Engineer: What is the target, and where does the binder sit?

Analyst: It is YxaF, a putative HTH-type transcriptional regulator from Alphaproteobacteria. The site is mostly helical, with an adjoining loop, and mixes hydrophobic, polar and charged side chains. The structures and binding effects described here are plausible, but all are computed rather than measured.

Engineer: The target sequence is: MSSNENRDKLIRTASRLFRSKGYDGVGLKEILAAADLPKGSLYYHFPGGKVELADAATRWAGDWVARMLGQCFETAMCFEEGGVKTCETLAANAEHHNSVPACPVVSILQAAPSEPALRKTAEDIHNTWTAGLVRQAERFGVPDPHAAALSLHMRLQGAWILAYAQQSGAPFHQLAAELRKATAG

The starting binder, our first baseline, is: ESEKELIEFAKSLAKFYLKQELDKVKAANGGSVSDAQLKRAIKITLFHVGPVIDFNLHFYGDDDQ

Predicted structure:
């Protein structure tokens, strides 16, 4: 496996474990064992250790969420429908896997008070997601696009927290239903 | 995740998105769907299935290599 493949494998493996167990619940030994890679490979790619790996892993997962959001809005007929498609994508994956991983940002949030780099990681990712939603709200001509984008973002995050706690896509289905009602009137 | 599981997931997504798109068209068109509207709904459905599978593989996927 090439050097770039090893780095990518560490990132994907770490992201998955952090999202299932939380940052503090996962050690480097567990990540290396799951990736089937030696300790030297980890410190070669991430000299800053666990914090540096968590930053890269969380940004990688956050980018996939951002891409999914963009695609859900691509064929939407209105801003609310973009939200519906996002909820339905998250619910479909939850049902397919019979599990719900934590939001990438939530997976590192308990570490943010003691790890300034991870606080910045969390802030940067949420800002990226909100900015994308602002652009969609503007594209659809929604009044007060920043408020609409922030409201949807907060509701999506709330649904995700509940889905994670329940290990069920049901909170995503509930939010989708609420968003559909907003378009019916 | 096996090839069979992914194929069944893709089929489920296609059924779900196509029904959703057709229900919107029927609601707007008095319960009927033209050939052009059906083709558009199919295009929208196919546009979503691939990227949803892609998100699934990268966000939920196990590294077993």
């Amino acid at each position: 496996m090439s050097s770039n493949e090893n780095r990518d494998k560490l990132i994907r493996t770490a992201s998955r474990l952090f999202r299932s167990k939380g940052y503090d619940g996962v050690g480097l030994k567990e990540i290396l064992a799951a990736a089937d890679l030696p300790k030297g490979s980890l410190y070669y790619h991430f000299p800053g250790g666990k914090v540096e790996l968590a930053d890269a892993a969380t940004r990688w997962a956050g980018d996939w969420v951002a891409r999914m959001l963009g695609q859900c809005f691509e064929t939407a007929m209105c801003f609310e429908e973009g939200g519906v498609k996002t909820c339905e994508t998250l619910a479909a994956n939850a049902e397919h896997h019979n599990s719900v991983p934590a939001c990438p940002v939530v997976s590192i949030l308990q570490a943010a008070p003691s790890e300034p780099a991870l606080r910045k990681t969390a802030e940067d990712i949420h800002n990226t997601w909100t900015a994308g939603l602002v652009r969609q709200a503007e594209r659809f001509g929604v009044p007060d696009p920043h408020a609409a984008a922030l409201s949807l973002h907060m509701r999506l995050q709330g649904a995700w927290i509940l889905a994670y706690a329940q290990q069920s896509g049901a909170p995503f289905h509930q939010l989708a239903a609420e968003l559909r009602k907003a378009t019916a009137g | 995740e096996s090839e069979k599981e992914l194929i069944e997931f893709a089929k489920s997504l296609a059924k779900f998105y196509l029904k959703q798109e057709l229900d919107k068209v029927k609601a707007a068109n008095g319960g009927s769907v033209s050939d052009a509207q059906l083709k558009r709904a199919i295009k929208i459905t196919l546009f979503h299935v691939g990227p949803v599978i892609d998100f699934n593989l990268h966000f939920y996927g196990d590294d077993d290599q």

What happens with F16L and F55R together? The binder's F16 rests on the target's E88, and its F55 on W64, V65, M68 and L90.

Analyst: Computed binding goes down sharply, and the mutant has no reliable docked arrangement. Putting a charge into that hydrophobic patch is the likelier cause, but the edits aren't separated.

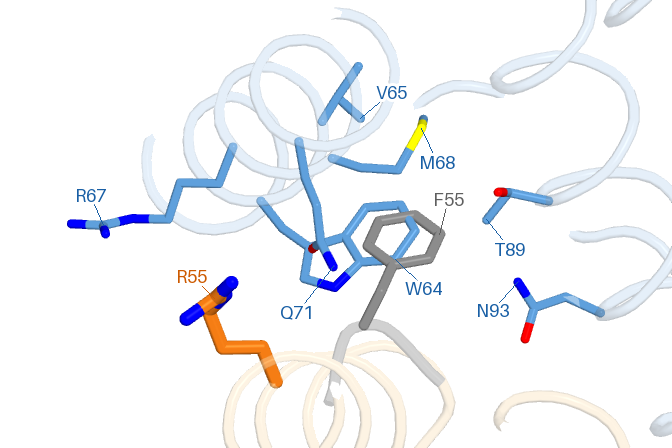
F55R near target W64, V65 and M68, with the old side chain gray, the new one orange and target residues blue. Each close-up shows one of several predicted models, with close polar atoms joined by dashes; the text follows the consensus of the predictions, so the two can differ.

Engineer: And F59Y? The binder's F59 contacts R19, A61, V65, P101, P104 and W160, and its backbone hydrogen-bonds to R19.

Analyst: Predicted binding is unchanged. Tyrosine keeps most contacts, loses P101 and hydrogen-bonds to the target's A102 backbone, while binder F16 leaves E88. The pocket seems to accommodate a hydroxyl without rewarding it.

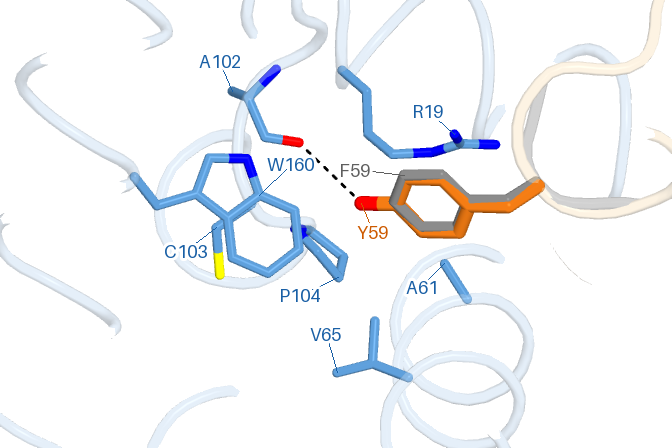
F59Y with target R19, V65, A102, P104 and W160.

Engineer: What about F9H, in the binder's first helix? F9 lies against A92, N93 and H96.

Analyst: It is predicted to be strongly deleterious, leaving the binder's placement uncertain. Histidine is smaller and more polar, so it probably covers this surface poorly.

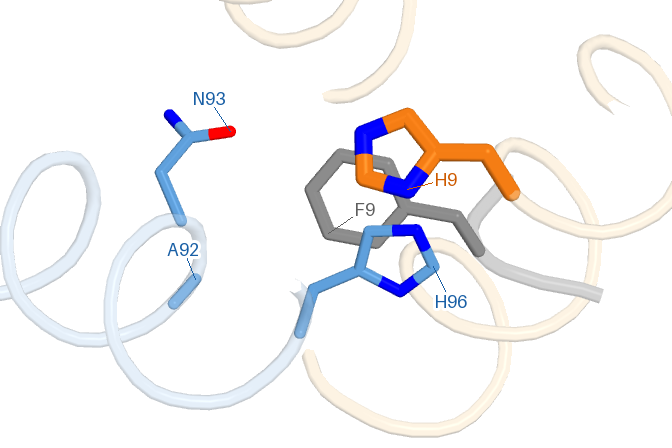
F9H with target A92, N93 and H96.

Engineer: The binder's Y60 ends the second helix, touching N93, H97 and P101. What does Y60F do?

Analyst: The edit is predicted to be neutral. Phenylalanine keeps those partners, although binder D62 loses its salt bridge to R16. The hydroxyl looks dispensable here.

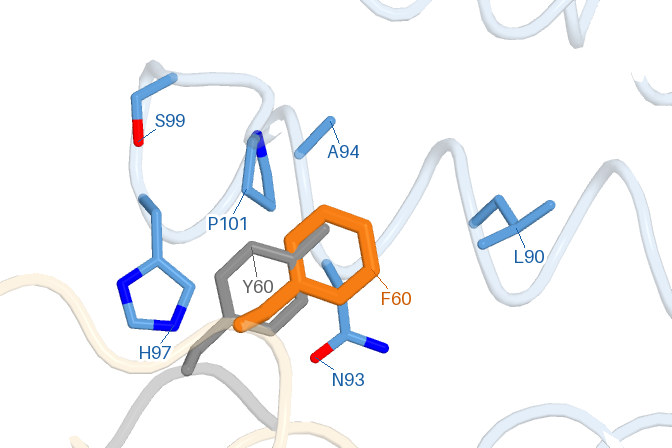
Y60F with target N93, H97 and P101.

Engineer: How about F55Q with D62Y? F55 sits in its hydrophobic patch, and binder loop residue D62 pairs with the target's R16.

Analyst: The modelled interaction gets much weaker, with no dependable complex to inspect. Both mutants that make position 55 polar fare badly, suggesting it needs hydrophobic bulk, though each carries a second edit.

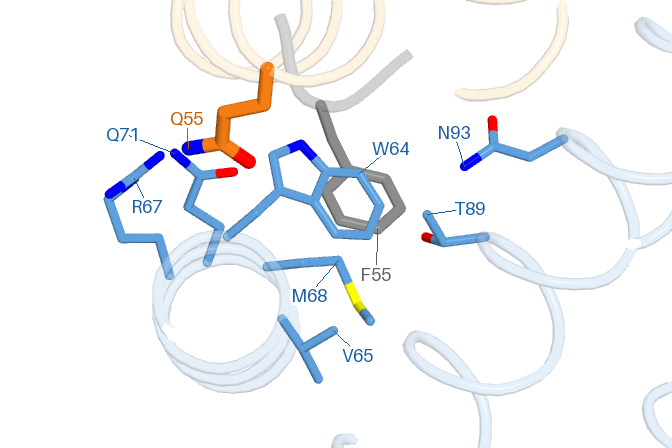
F55Q with target W64, V65 and M68.

Engineer: What does H58S do? The binder's H58 leans on the target's W60 and W64.

Analyst: Computed binding holds level. Serine touches only W64, and the D62 salt bridge to R16 disappears. Histidine apparently contributes little here.

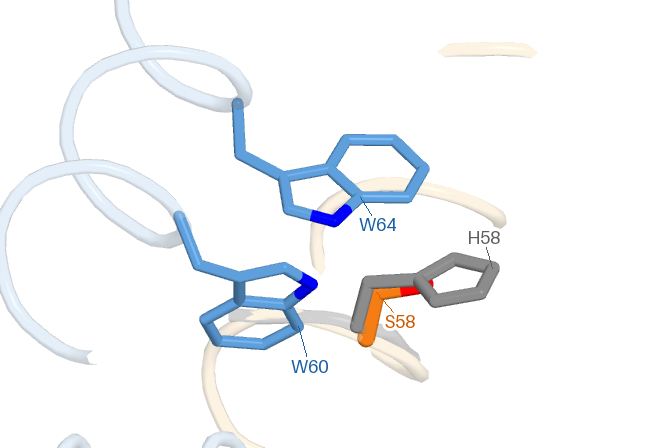
H58S with target W60 and W64.

Engineer: The binder's N56 hydrogen-bonds to H97. What about N56D?

Analyst: Predicted binding is essentially the same. Aspartate keeps that bond and also rests against H97, while D62 again loses its salt bridge. Its similar shape and ability to accept hydrogen bonds probably let it stand in.

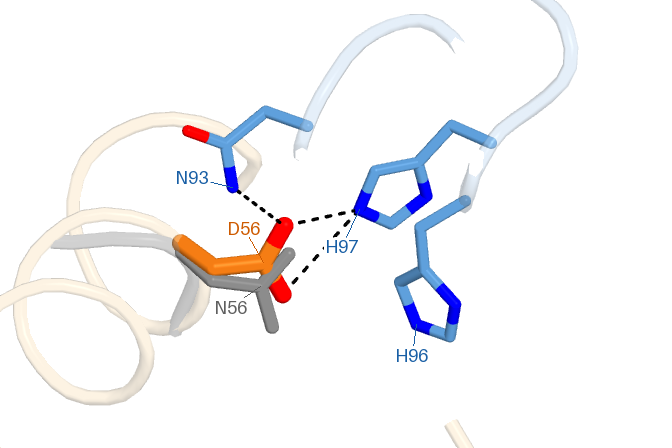
N56D with target N93, H96 and H97.

Engineer: And Y60L, replacing the binder ring that meets N93, H97 and P101?

Analyst: That mutant is far inferior by the score, and no trustworthy binding mode emerges. Since phenylalanine is tolerated, the site likely needs a flat aromatic ring, which branched leucine cannot supply.

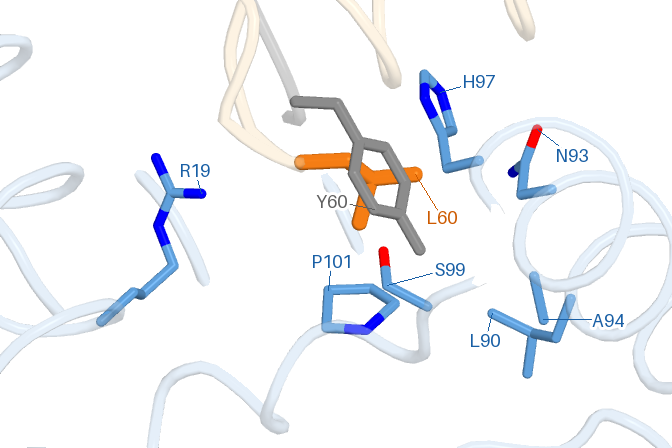
Y60L with target N93, H97 and P101.

Engineer: What about N56S, at the binder residue bonded to H97?

Analyst: Computed binding goes up, and this becomes the baseline. Serine hydrogen-bonds to both N93 and H97, while binder F9 loses touch with N93. A short hydroxyl side chain may fit this polar spot better than asparagine or aspartate.

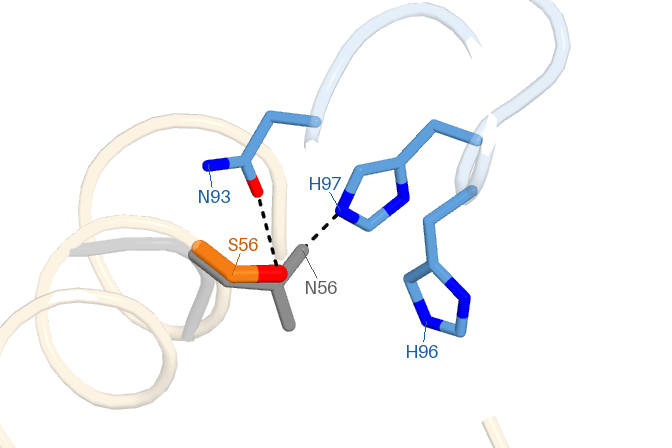
N56S with target N93, H96 and H97.

Engineer: How do V52T and H58F fare together? In this baseline, binder V52 contacts T89, and H58 contacts W64.

Analyst: Predicted binding is improved, so both carry forward. T52 only grazes T89 and N93, F58 lies on W64, and binder Q20 moves its hydrogen bond from E88 to R180. Phenylalanine may suit tryptophan better than histidine or serine does, but neither edit can be credited alone.

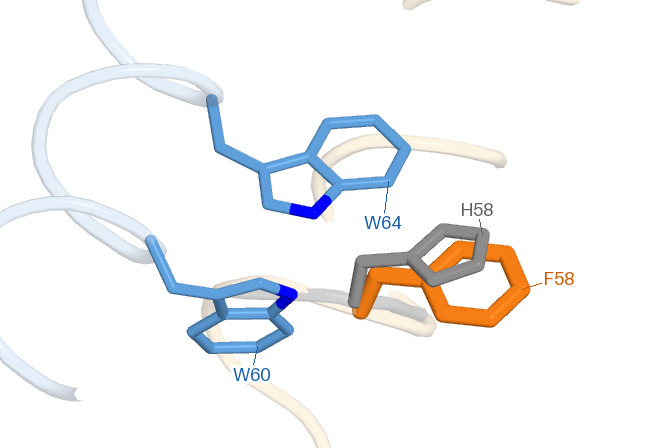
H58F with target W60 and W64.

Engineer: And E21S? The binder's E21, in the first helix, forms a salt bridge with K85 but also sits near the like-charged E81.

Analyst: The modelled interaction gets weaker. Serine finds no lasting partner, and Q20 loses its bond to R180, though F58 gains contact with W60. The attraction to K85 probably outweighs the repulsion from E81.

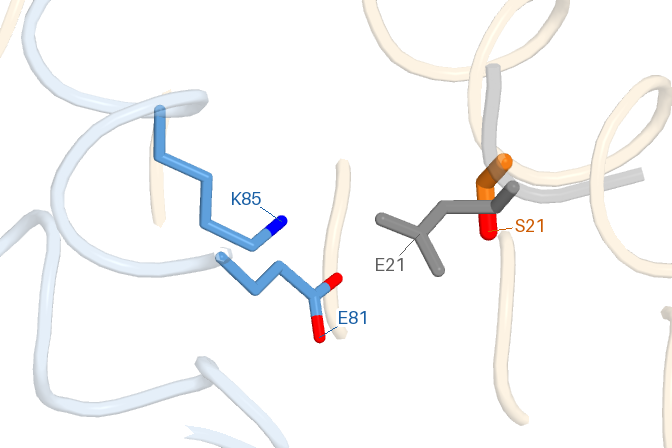
E21S with target E81 and K85.

Engineer: What does G61D do? That binder loop glycine just brushes R16.

Analyst: It is predicted to be neutral. Aspartate also only skims R16, forming no salt bridge, and a few packing contacts shift elsewhere. The position seems too peripheral for the charge to help.

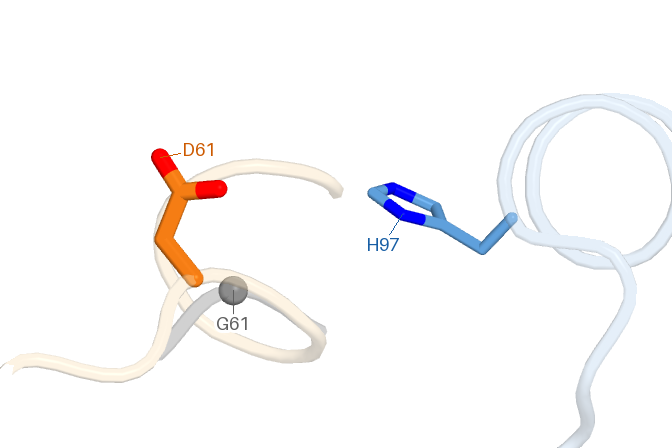
G61D with target H97.

Engineer: The binder's P51 sits within the second helix, against Q71. What about P51V?

Analyst: The modelled interaction gets much stronger, making this the baseline. Valine still touches Q71, so its own contacts don't explain the gain. Proline lacks the backbone NH that a helix uses for hydrogen bonding, and replacing it may let the helix settle better. Elsewhere, binder H48 switches its hydrogen bond from T75 to the K85 backbone, Y17 trades a bond to T89 for packing against E88, F9 regains N93, and Q20 releases R180.

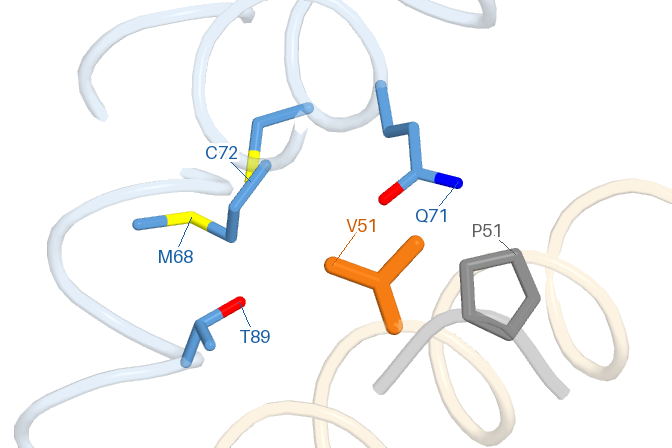
P51V with target M68, Q71, C72 and T89.

Engineer: And F16E? By now the binder's F16 makes only glancing contact with E88.

Analyst: Computed binding hardly moves. Glutamate has no steady partner, and binder D62 gains contact with R16. This tolerance points further toward F55R as the trouble in the F16L and F55R mutant, although the baseline differs.

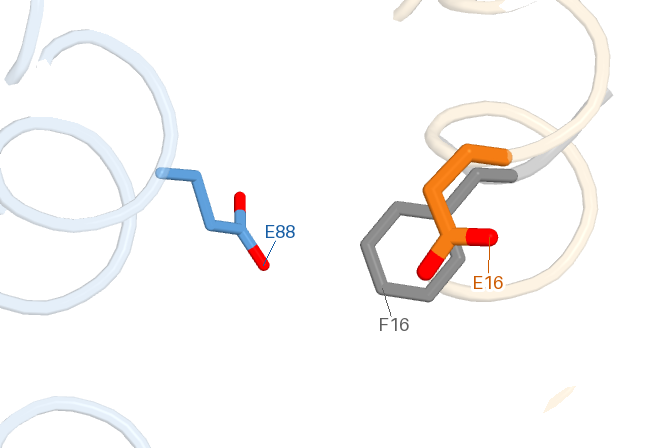
F16E with target E88.

Engineer: What about F47H? The binder's F47, in the second helix, lies along Q71, E74 and T75.

Analyst: Predicted binding is unchanged. Histidine stays against E74 and T75 and hydrogen-bonds to E74 and the Q71 backbone. Binder F59 gains a backbone bond to R19 but loses W64, and F55 loses W64 and N93. The polar gains may simply offset the lost packing.

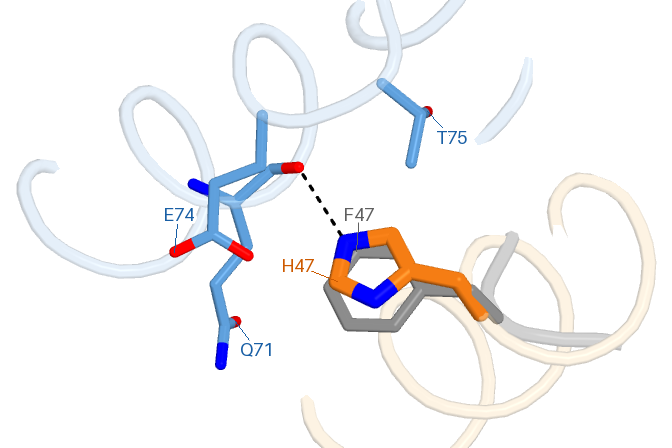
F47H with target Q71, E74 and T75.

Engineer: Which design comes out best overall?

Analyst: The one carrying P51V, V52T, N56S and H58F. It is far superior to the start by the score, with a confidently predicted interface.

Its sequence is: ESEKELIEFAKSLAKFYLKQELDKVKAANGGSVSDAQLKRAIKITLFHVGVTIDFSLFFYGDDDQ

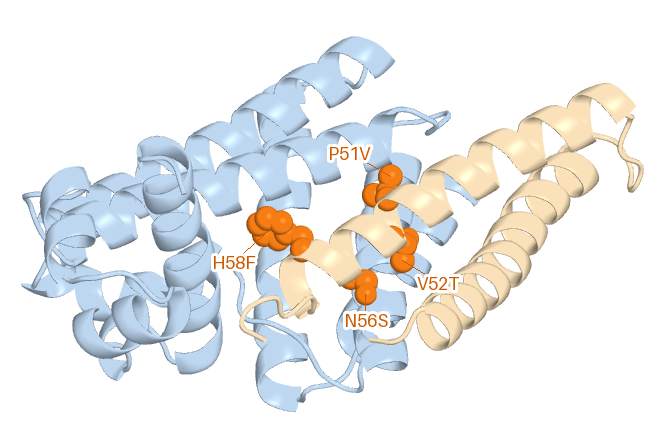
The whole final complex, with the target pale blue, the binder pale orange and side chains that differ from the start as orange spheres.

Engineer: So what does this target want from a binder?

Analyst: The predictions favor a hydrophobic, largely aromatic face on the binder's second helix: F55 against W64, M68 and L90, phenylalanine or tyrosine at 59 by P104 and W160, and either of those at 60 by H97 and P101. They also favor serine at 56 beside H97, valine over proline at 51, and T52 with F58 as a pair. In the first helix, they favor F9 against A92, N93 and H96, and E21 opposite K85.

Binder positions 16, 47 and 61 tolerate the polar replacements tried, but extra hydrogen bonds alone don't ensure better predicted binding. The things to avoid are histidine at 9, leucine at 60, losing the charge at 21 and, probably, a polar or charged side chain at 55.